Client: What surface of the target does this antibody Fv cover?

Consultant: A patch of helices and connecting loops on an HTH gntR-type domain-containing protein from Nocardiopsis ansamitocini. It offers greasy side chains alongside serines, threonines and exposed backbone. The structures and binding outcomes are all predictions, with no measurements behind them.

Client: The target sequence is: MVSGAPIAVSSPGGTDALTGRLKGWSAGPGALYRKLAAALARLVEEGSLAKGERLPSERVLATALGISRTTVVAAYNELRAAGVLDGRKGSGARVDRHR

The starting Fv is: VH: QVQLVQSGAEVKKPGASVKVSCETSGYTFTGYGYSWVRQAPGHGLEWMGWIVPKFEITNYAQKLQGRVTMTTDTSTSTAYMELRSLRSDDTAVYYCARIYLKERTLDYWGQGTLVTVSS VL: DIQMTQSPSSVSASVGDRVTITCRASQGIDDDLAWFQHKPGKAPKLLIYAADNLESGVPSRFSGSGSGTDFTLTISSLQPEDFATYYCQQNYEDTHTFGQGTRLEIK

Co-folded model of the target and the binder:
Amino acid sequence: MVSGAPIAVSSPGGTDALTGRLKGWSAGPGALYRKLAAALARLVEEGSLAKGERLPSERVLATALGISRTTVVAAYNELRAAGVLDGRKGSGARVDRHR
Amino acid sequence: QVQLVQSGAEVKKPGASVKVSCETSGYTFTGYGYSWVRQAPGHGLEWMGWIVPKFEITNYAQKLQGRVTMTTDTSTSTAYMELRSLRSDDTAVYYCARIYLKERTLDYWGQGTLVTVSS
Amino acid sequence: DIQMTQSPSSVSASVGDRVTITCRASQGIDDDLAWFQHKPGKAPKLLIYAADNLESGVPSRFSGSGSGTDFTLTISSLQPEDFATYYCQQNYEDTHTFGQGTRLEIK
């Protein structure tokens, strides 16, 4: 996959790199958490978020995007239920290795 | 000095649209969010929605969904609120307020814009 | 939607009185609660954020308390300039609902 270089989310500046790939994510109708989940799922599908990569904590991402923590929590939970993120508690927001 | 200066009062007929501007100065515009709040005569404050300009994120009050659009112009450090299909009960003073994103607080407010909707 | 209910709707008090205004959320909102003062012809003014933090430049006679669903704003010694309507607002979710307001009248 050439069009989406992997984002090094855990590196310095990784949160900024992630949010830079999310421009326009909230466009269109529907709940913010569903749109955020869809955008993050797209980044995983295209390889921009590598298998096993850790996303920012709910608090960090919420502040970076200017949205509520509850919206990020709901988005991450939807991704866990869909198997995009690892479903284990305590593992944080990690991209599932089996994709 | 932080300032939010809103456009002047407007008189509109039912069915028209209004677009209120909120020109900001004294800080980095894109470092904050912007909330719109209105107060109809004899009523309390009503939250209408907010916009985060950096990523063009908006969220609107459910009762206004489909009738309101919030936008920004970062080159002029200005936030806008447009309300369409105006009704007489949209008569109110409309405020813009800056959102300090860490605390999500409305720390600075514009002076308010009276919009009167009458036949 | 999180609904914010204030009481009382209005209160009449004398200069020097201690005044308490309450705000109740329809669900838990942690400490994500702000208080505003609104005088006729003026923009609203932030007094308290995160339930109990005094905004810079606000007189120390104002204080806030509470967490979860029940919150209070207290004015320890009422001054003539405190005549206003007071609003609570939750910012726990992406909707930022206000209470209906409490009008404070000076006798």

How do they meet, numbering sequentially along each chain?

Consultant: In VH, CDR-H2 lies against target Thr19, Trp25, Ser26, Leu32 and the stretch from Ala64 to Ile67, while CDR-H3 meets Gly66 to Ser68. In VL, CDR-L3 reaches target Leu32, Ser68, Thr70 and Thr71.

Client: Would you expect VH p.Ile57Val to loosen the hold on the target?

Consultant: No, it is predicted to tighten it greatly. In CDR-H2, Ile57 rests on target Trp25, Ser26, Leu65 and Ile67. Valine, a carbon smaller, keeps Trp25 and Ser26 and trades the others for Leu32. It may let the loop settle more comfortably while staying hydrophobic. This becomes the best design so far.

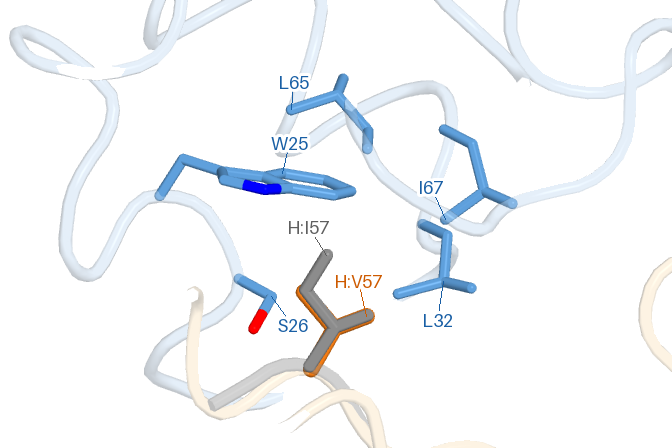
VH p.Ile57Val near target Trp25, Ser26, Leu32, Leu65 and Ile67, with the old side chain gray, the new one orange and target residues blue. Throughout, dashed lines are the polar contacts of just the one model drawn; only those that persist from model to model count as bonds in the text.

Client: With VH p.Phe55Leu, p.Leu101Tyr and p.Lys102Pro added, would it hold more firmly?

Consultant: Yes, more firmly in the model, and the pose shifts. Phe55 lies on target Thr19, Trp25 and Leu65, whereas Leu55 meets Leu22 and Lys23. In CDR-H3, Tyr101 keeps leucine's contact with target Gly66, hydrogen bonds to its backbone and reaches Ile7. Pro102, like the lysine, only grazes target Thr63. No mutation can take the credit alone, and all three carry forward.

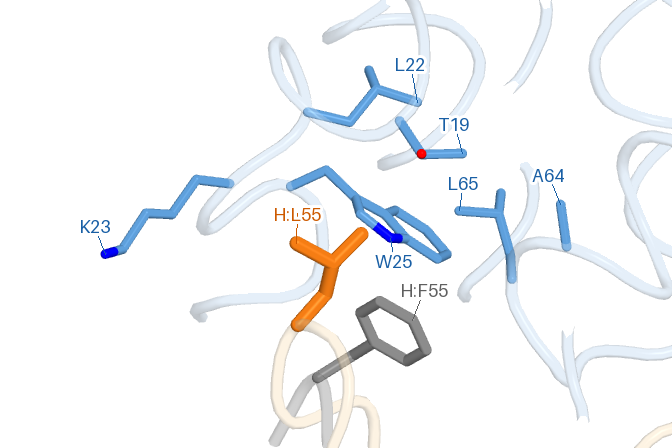
VH p.Phe55Leu with target Thr19, Leu22, Lys23, Trp25, Ala64 and Leu65.

Client: What do VH p.Tyr100Met and p.Arg104Val, with VL p.Tyr92Phe and p.Glu93Asp, do to affinity?

Consultant: They raise the predicted affinity. VH Tyr100 touches target Gly4 and Ala5, and methionine keeps just Gly4. VH position 104 has no lasting contact before or after. VL Tyr92 leans on target Thr70, whereas Phe92 hydrogen bonds to it through the backbone. VL Glu93 brushes target Ser68 and Thr70, and aspartate only Ser68. These contacts don't single out a cause. All four join the best design so far.

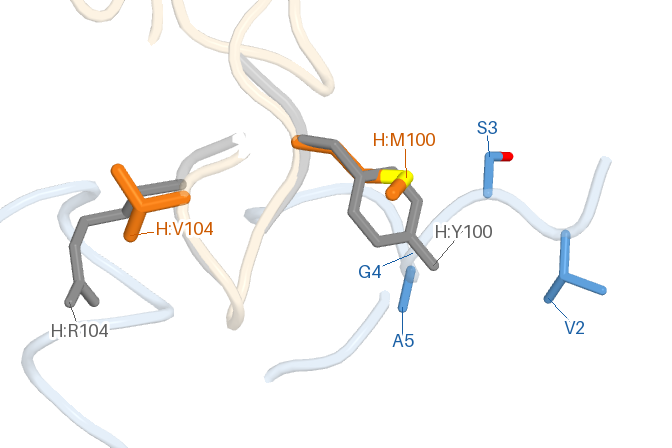
VH p.Tyr100Met and p.Arg104Val with target Val2, Ser3, Gly4 and Ala5.

Client: Is binding better after VH p.Tyr108Phe, or not?

Consultant: Not better; the prediction is about the same. Neither ring makes steady contact with the target, so the hydroxyl appears dispensable. VH Glu103 gains a hydrogen bond to target Ser3 without evident benefit. Tyr108 stays.

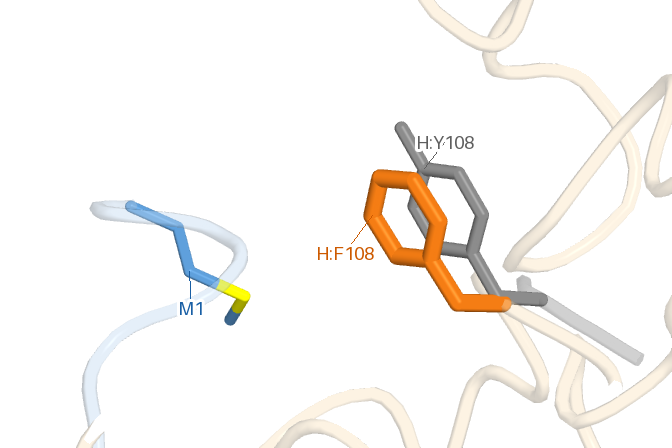
VH p.Tyr108Phe with target Met1.

Client: In the model, does VH p.Leu55Lys tighten or loosen the complex?

Consultant: It loosens the modelled complex greatly. In the best design so far, Leu55 nestles against target Leu22, Lys23 and Trp25. With lysine, no reliable pose emerges, so its contacts are unknown. A positive charge plausibly fits badly among greasy groups and beside another lysine. Leucine stays.

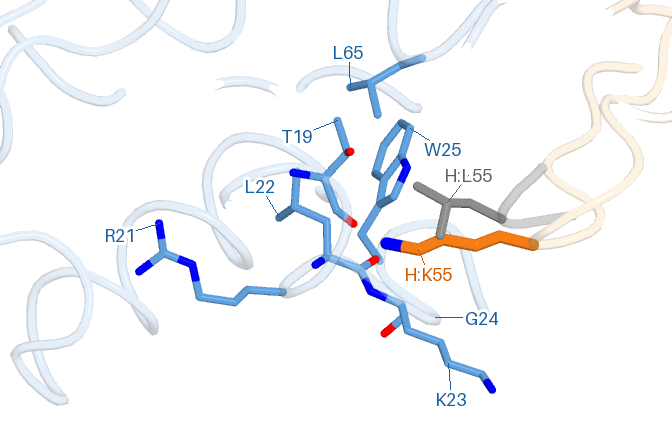
VH p.Leu55Lys laid onto the earlier design's pose, with target Thr19, Arg21, Leu22, Lys23, Gly24, Trp25 and Leu65.

Client: How does VH p.Leu55Val alter the interaction?

Consultant: The predicted interaction is diminished. Valine gives up target Leu22, Lys23 and Trp25 for Leu65, and VH Val57 loses target Ser26. VH Trp50 and VL Asp94 pick up target Ile67, and the VH Thr58 backbone bonds to target Ser26, but these don't compensate. Being hydrophobic seems insufficient without leucine's reach, so the mutation is dropped.

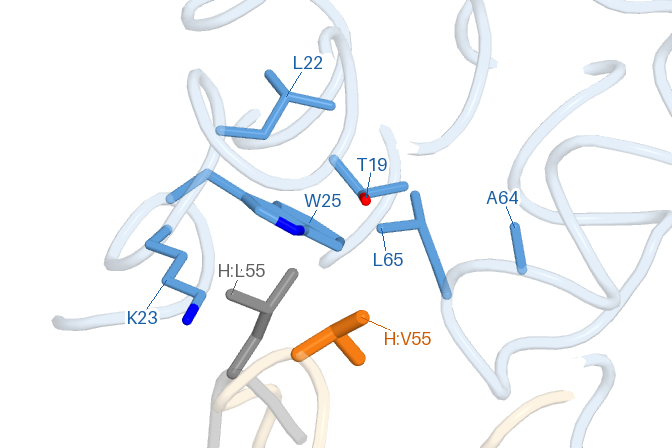
VH p.Leu55Val with target Thr19, Leu22, Lys23, Trp25, Ala64 and Leu65.

Client: Would you expect VH p.Pro102Arg to loosen the hold?

Consultant: Yes, the predicted hold is far looser. Proline only skims target Thr63, yet with arginine the binder finds no dependable placement. So light a contact doesn't explain that. Proline restricts the backbone and may shape CDR-H3, or arginine's bulk and charge may be unwelcome. Pro102 remains.

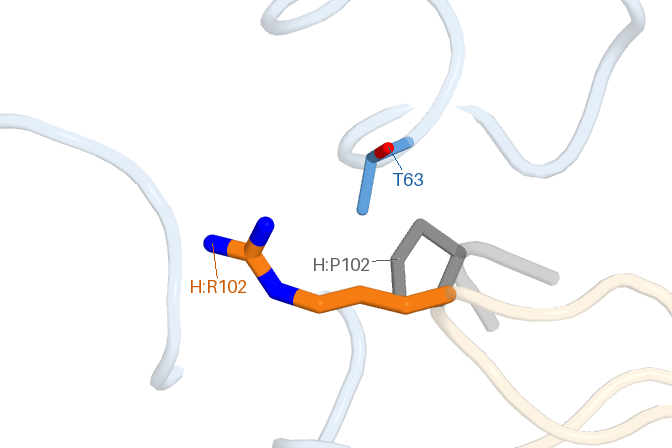
VH p.Pro102Arg laid onto the earlier design's pose, with target Thr63.

Client: With VH p.Tyr101Ser, would the binder hold more firmly?

Consultant: No, far less firmly by prediction. Tyrosine spans target Ile7 and Gly66, and the serine design has no trustworthy pose. Serine keeps a hydroxyl but lacks the ring, which probably supplies both reach and a broad face to lay against glycine's exposed backbone. Tyr101 is kept.

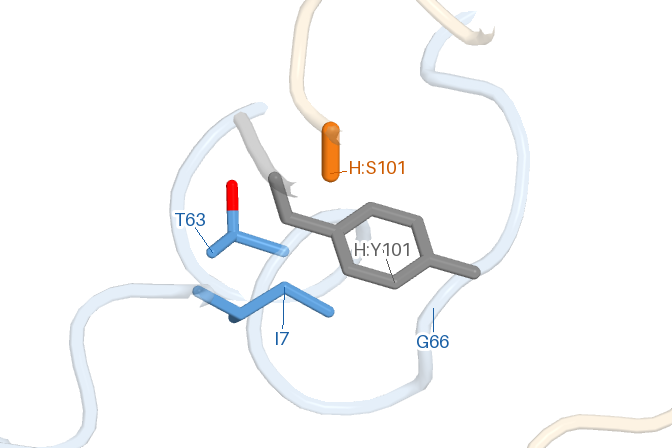
VH p.Tyr101Ser with target Ile7, Thr63 and Gly66.

Client: What does VL p.Asp94Asn do to affinity?

Consultant: It sharply reduces the predicted affinity. Both residues touch target Leu32 and Ser68, and hydrogen bond to the Ser68 backbone and the Ser68 and Thr71 side chains. Elsewhere, VL Phe92 gains packing on target Thr70, while VH Leu55 loses target Leu22 and Trp25. The local contacts don't explain the drop, though a charged carboxylate may accept those hydrogen bonds more strongly than a neutral amide. Aspartate stays.

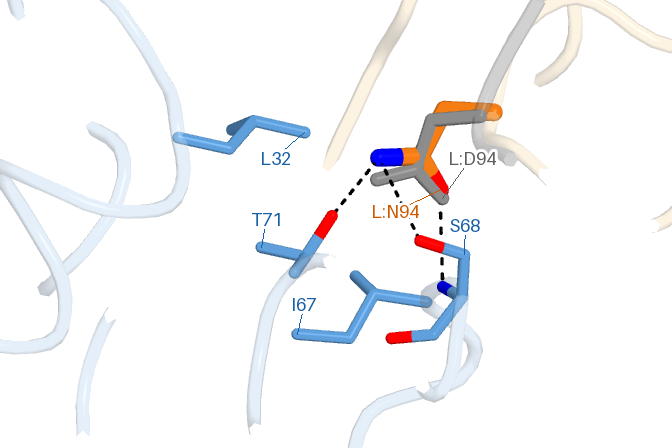
VL p.Asp94Asn with target Leu32, Ile67, Ser68 and Thr71.

Client: Is binding better after VH p.Leu55Phe, p.Asn59Gln and p.Met100Asn with VL p.Asp94Tyr?

Consultant: No, it is predicted to be far worse, and the pose is uncertain. The mutations disturb VH Leu55 on the target's Trp25 loop, VH Asn59 on target Leu32, VH Met100 on target Gly4, and the hydrogen bonds of VL Asp94. Losing the carboxylate is a reasonable suspect, but blame can't be assigned. None is kept.

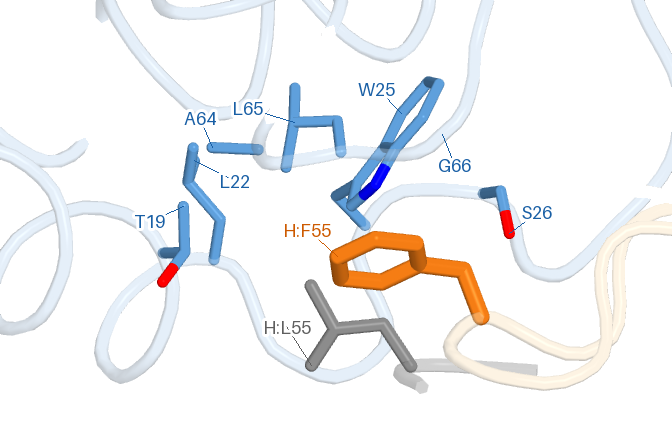
VH p.Leu55Phe with target Thr19, Leu22, Trp25, Ser26, Ala64, Leu65 and Gly66.

Client: Do VH p.Lys54Arg, p.Arg98Lys, p.Tyr101Leu and p.Pro102Asp tighten or loosen the modelled complex?

Consultant: They loosen it greatly in the model. Lys54 brushes target Ile7, Ala8, Thr19 and Ala64, and arginine only Ala64. Position 98 has no stable contact either way, and Asp102 grazes target Thr63 as proline does. Leu101 keeps target Gly66 but loses Ile7, and VH Leu55 slips off target Trp25. Losing the ring or the proline could each contribute. The set is discarded.

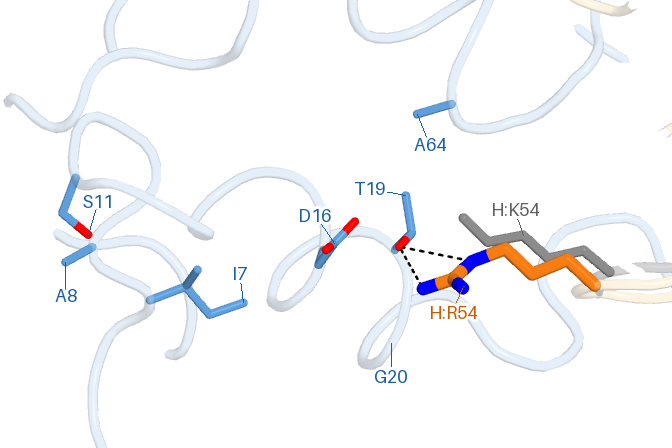
VH p.Lys54Arg with target Ile7, Ala8, Ser11, Asp16, Thr19, Gly20 and Ala64.

Client: How do VH p.Leu55Phe, p.Val57Ile and p.Tyr101Phe alter the interaction?

Consultant: The computed interaction is greatly diminished. Phe55 leaves target Leu22, Lys23 and Trp25 for Thr19 and Leu65. Ile57 adds target Leu65 and Ile67 to Trp25 and Ser26, much as at the start. Phe101 keeps target Gly66 but not Ile7. The result fits the earlier preference for valine at 57, though it isolates nothing, not even the tyrosine hydroxyl. None carries forward.

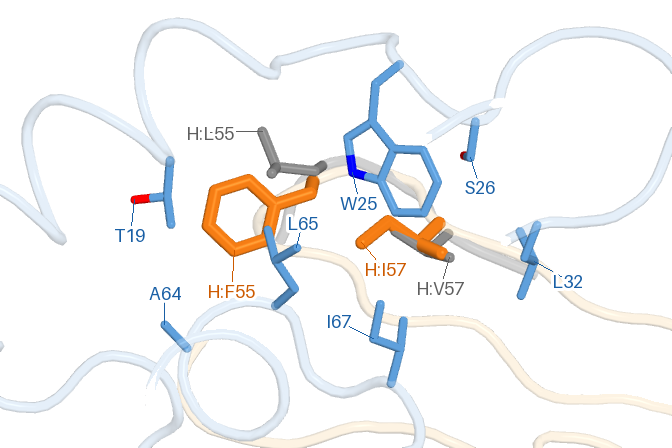
VH p.Leu55Phe and p.Val57Ile with target Thr19, Trp25, Ser26, Leu32, Ala64, Leu65 and Ile67.

Client: Would you expect VH p.Glu56Phe and p.Tyr101Ser with VL p.Ser56Pro to loosen the hold?

Consultant: Yes, severely in the prediction, with no credible pose. Beforehand, VH Glu56 hardly meets target Ser26, VL Ser56 in CDR-L2 has no steady contact, and VH Tyr101 covers target Ile7 and Gly66. Serine at 101 does comparable damage alone, so this says little about the other two. The best design so far stands.

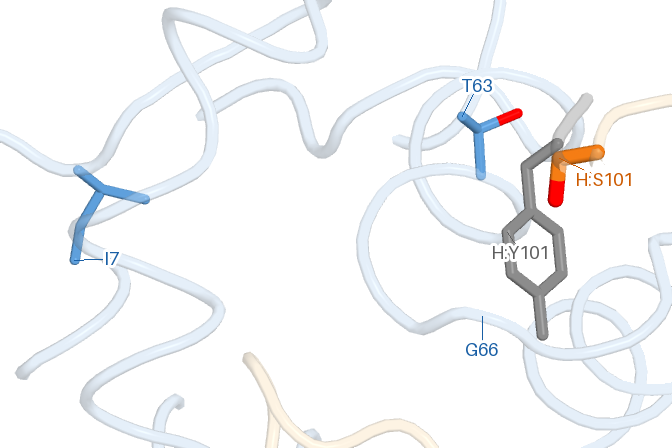
VH p.Tyr101Ser with target Ile7, Thr63 and Gly66.

Client: With VH p.Met100Tyr, would it hold more firmly?

Consultant: No, it is expected to hold less firmly. Methionine rests on target Gly4, while the restored tyrosine makes no lasting contact. This reversal isolates one of the earlier grouped mutations, and suggests that a flexible chain now suits the target's N-terminal loop better than a rigid ring. Met100 stays.

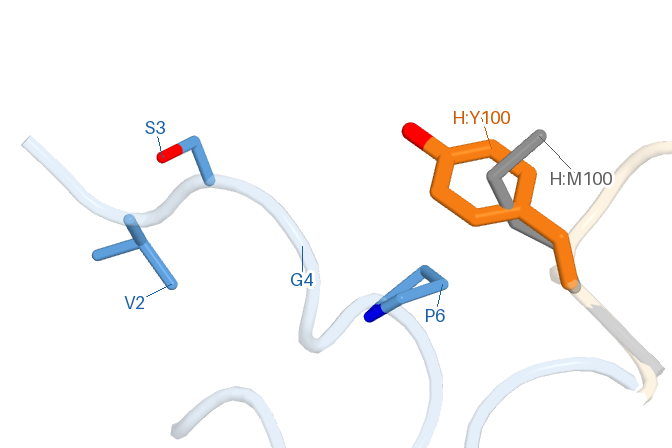
VH p.Met100Tyr with target Val2, Ser3, Gly4 and Pro6.

Client: What does VH p.Leu55Gly, with VL p.Phe92Tyr and p.Asp94Arg, do to affinity?

Consultant: The predicted affinity falls steeply, and no convincing pose remains. Glycine removes the side chain that meets target Leu22, Lys23 and Trp25. Arginine reverses the charge facing target Ser68 and Thr71, and tyrosine adds a hydroxyl to the residue whose backbone bonds to target Thr70. The changes at VH 55 and VL 94 are the likelier culprits, but can't be separated. All are dropped.

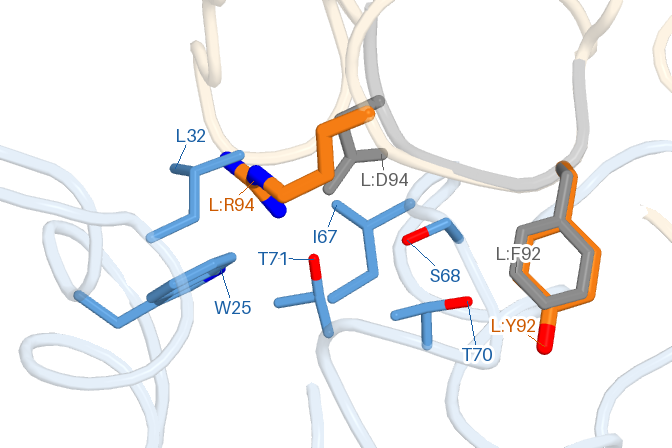
VL p.Asp94Arg and p.Phe92Tyr laid onto the earlier design's pose, with target Trp25, Leu32, Ile67, Ser68, Thr70 and Thr71.

Client: Which design is best overall?

Consultant: The one with VH p.Phe55Leu, p.Ile57Val, p.Tyr100Met, p.Leu101Tyr, p.Lys102Pro and p.Arg104Val, plus VL p.Tyr92Phe and p.Glu93Asp. It is predicted to bind far better than the start, and its interface is modelled with confidence.

Its sequence is: VH: QVQLVQSGAEVKKPGASVKVSCETSGYTFTGYGYSWVRQAPGHGLEWMGWIVPKLEVTNYAQKLQGRVTMTTDTSTSTAYMELRSLRSDDTAVYYCARIMYPEVTLDYWGQGTLVTVSS VL: DIQMTQSPSSVSASVGDRVTITCRASQGIDDDLAWFQHKPGKAPKLLIYAADNLESGVPSRFSGSGSGTDFTLTISSLQPEDFATYYCQQNFDDTHTFGQGTRLEIK

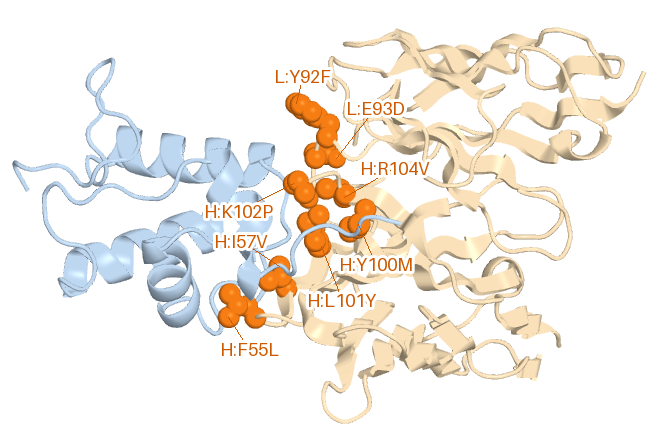
The whole final complex, with the target pale blue, the binder pale orange and side chains that differ from the start as orange spheres.

Client: What does this target want from a binder?

Consultant: The predictions favor modest aliphatic side chains in CDR-H2: leucine at VH 55 against target Leu22, Lys23 and Trp25, and valine at VH 57 against Trp25 and Ser26. In CDR-H3 they favor flexible methionine at 100 by target Gly4, tyrosine at 101 across Ile7 and Gly66, and proline at 102. At VL 94 they favor aspartate, accepting hydrogen bonds from target Ser68 and Thr71.

Other contacts lack an isolated test: VH Trp50 and Asn59 on target Leu32, VH Val52 on Gly66, and backbone hydrogen bonds from VH Gly31 to Ile7 and VL Phe92 to Thr70.

The predictions discourage lysine or valine at VH 55, isoleucine at 57, tyrosine at 100, serine at 101, arginine at 102, and even a close neutral substitute for VL Asp94.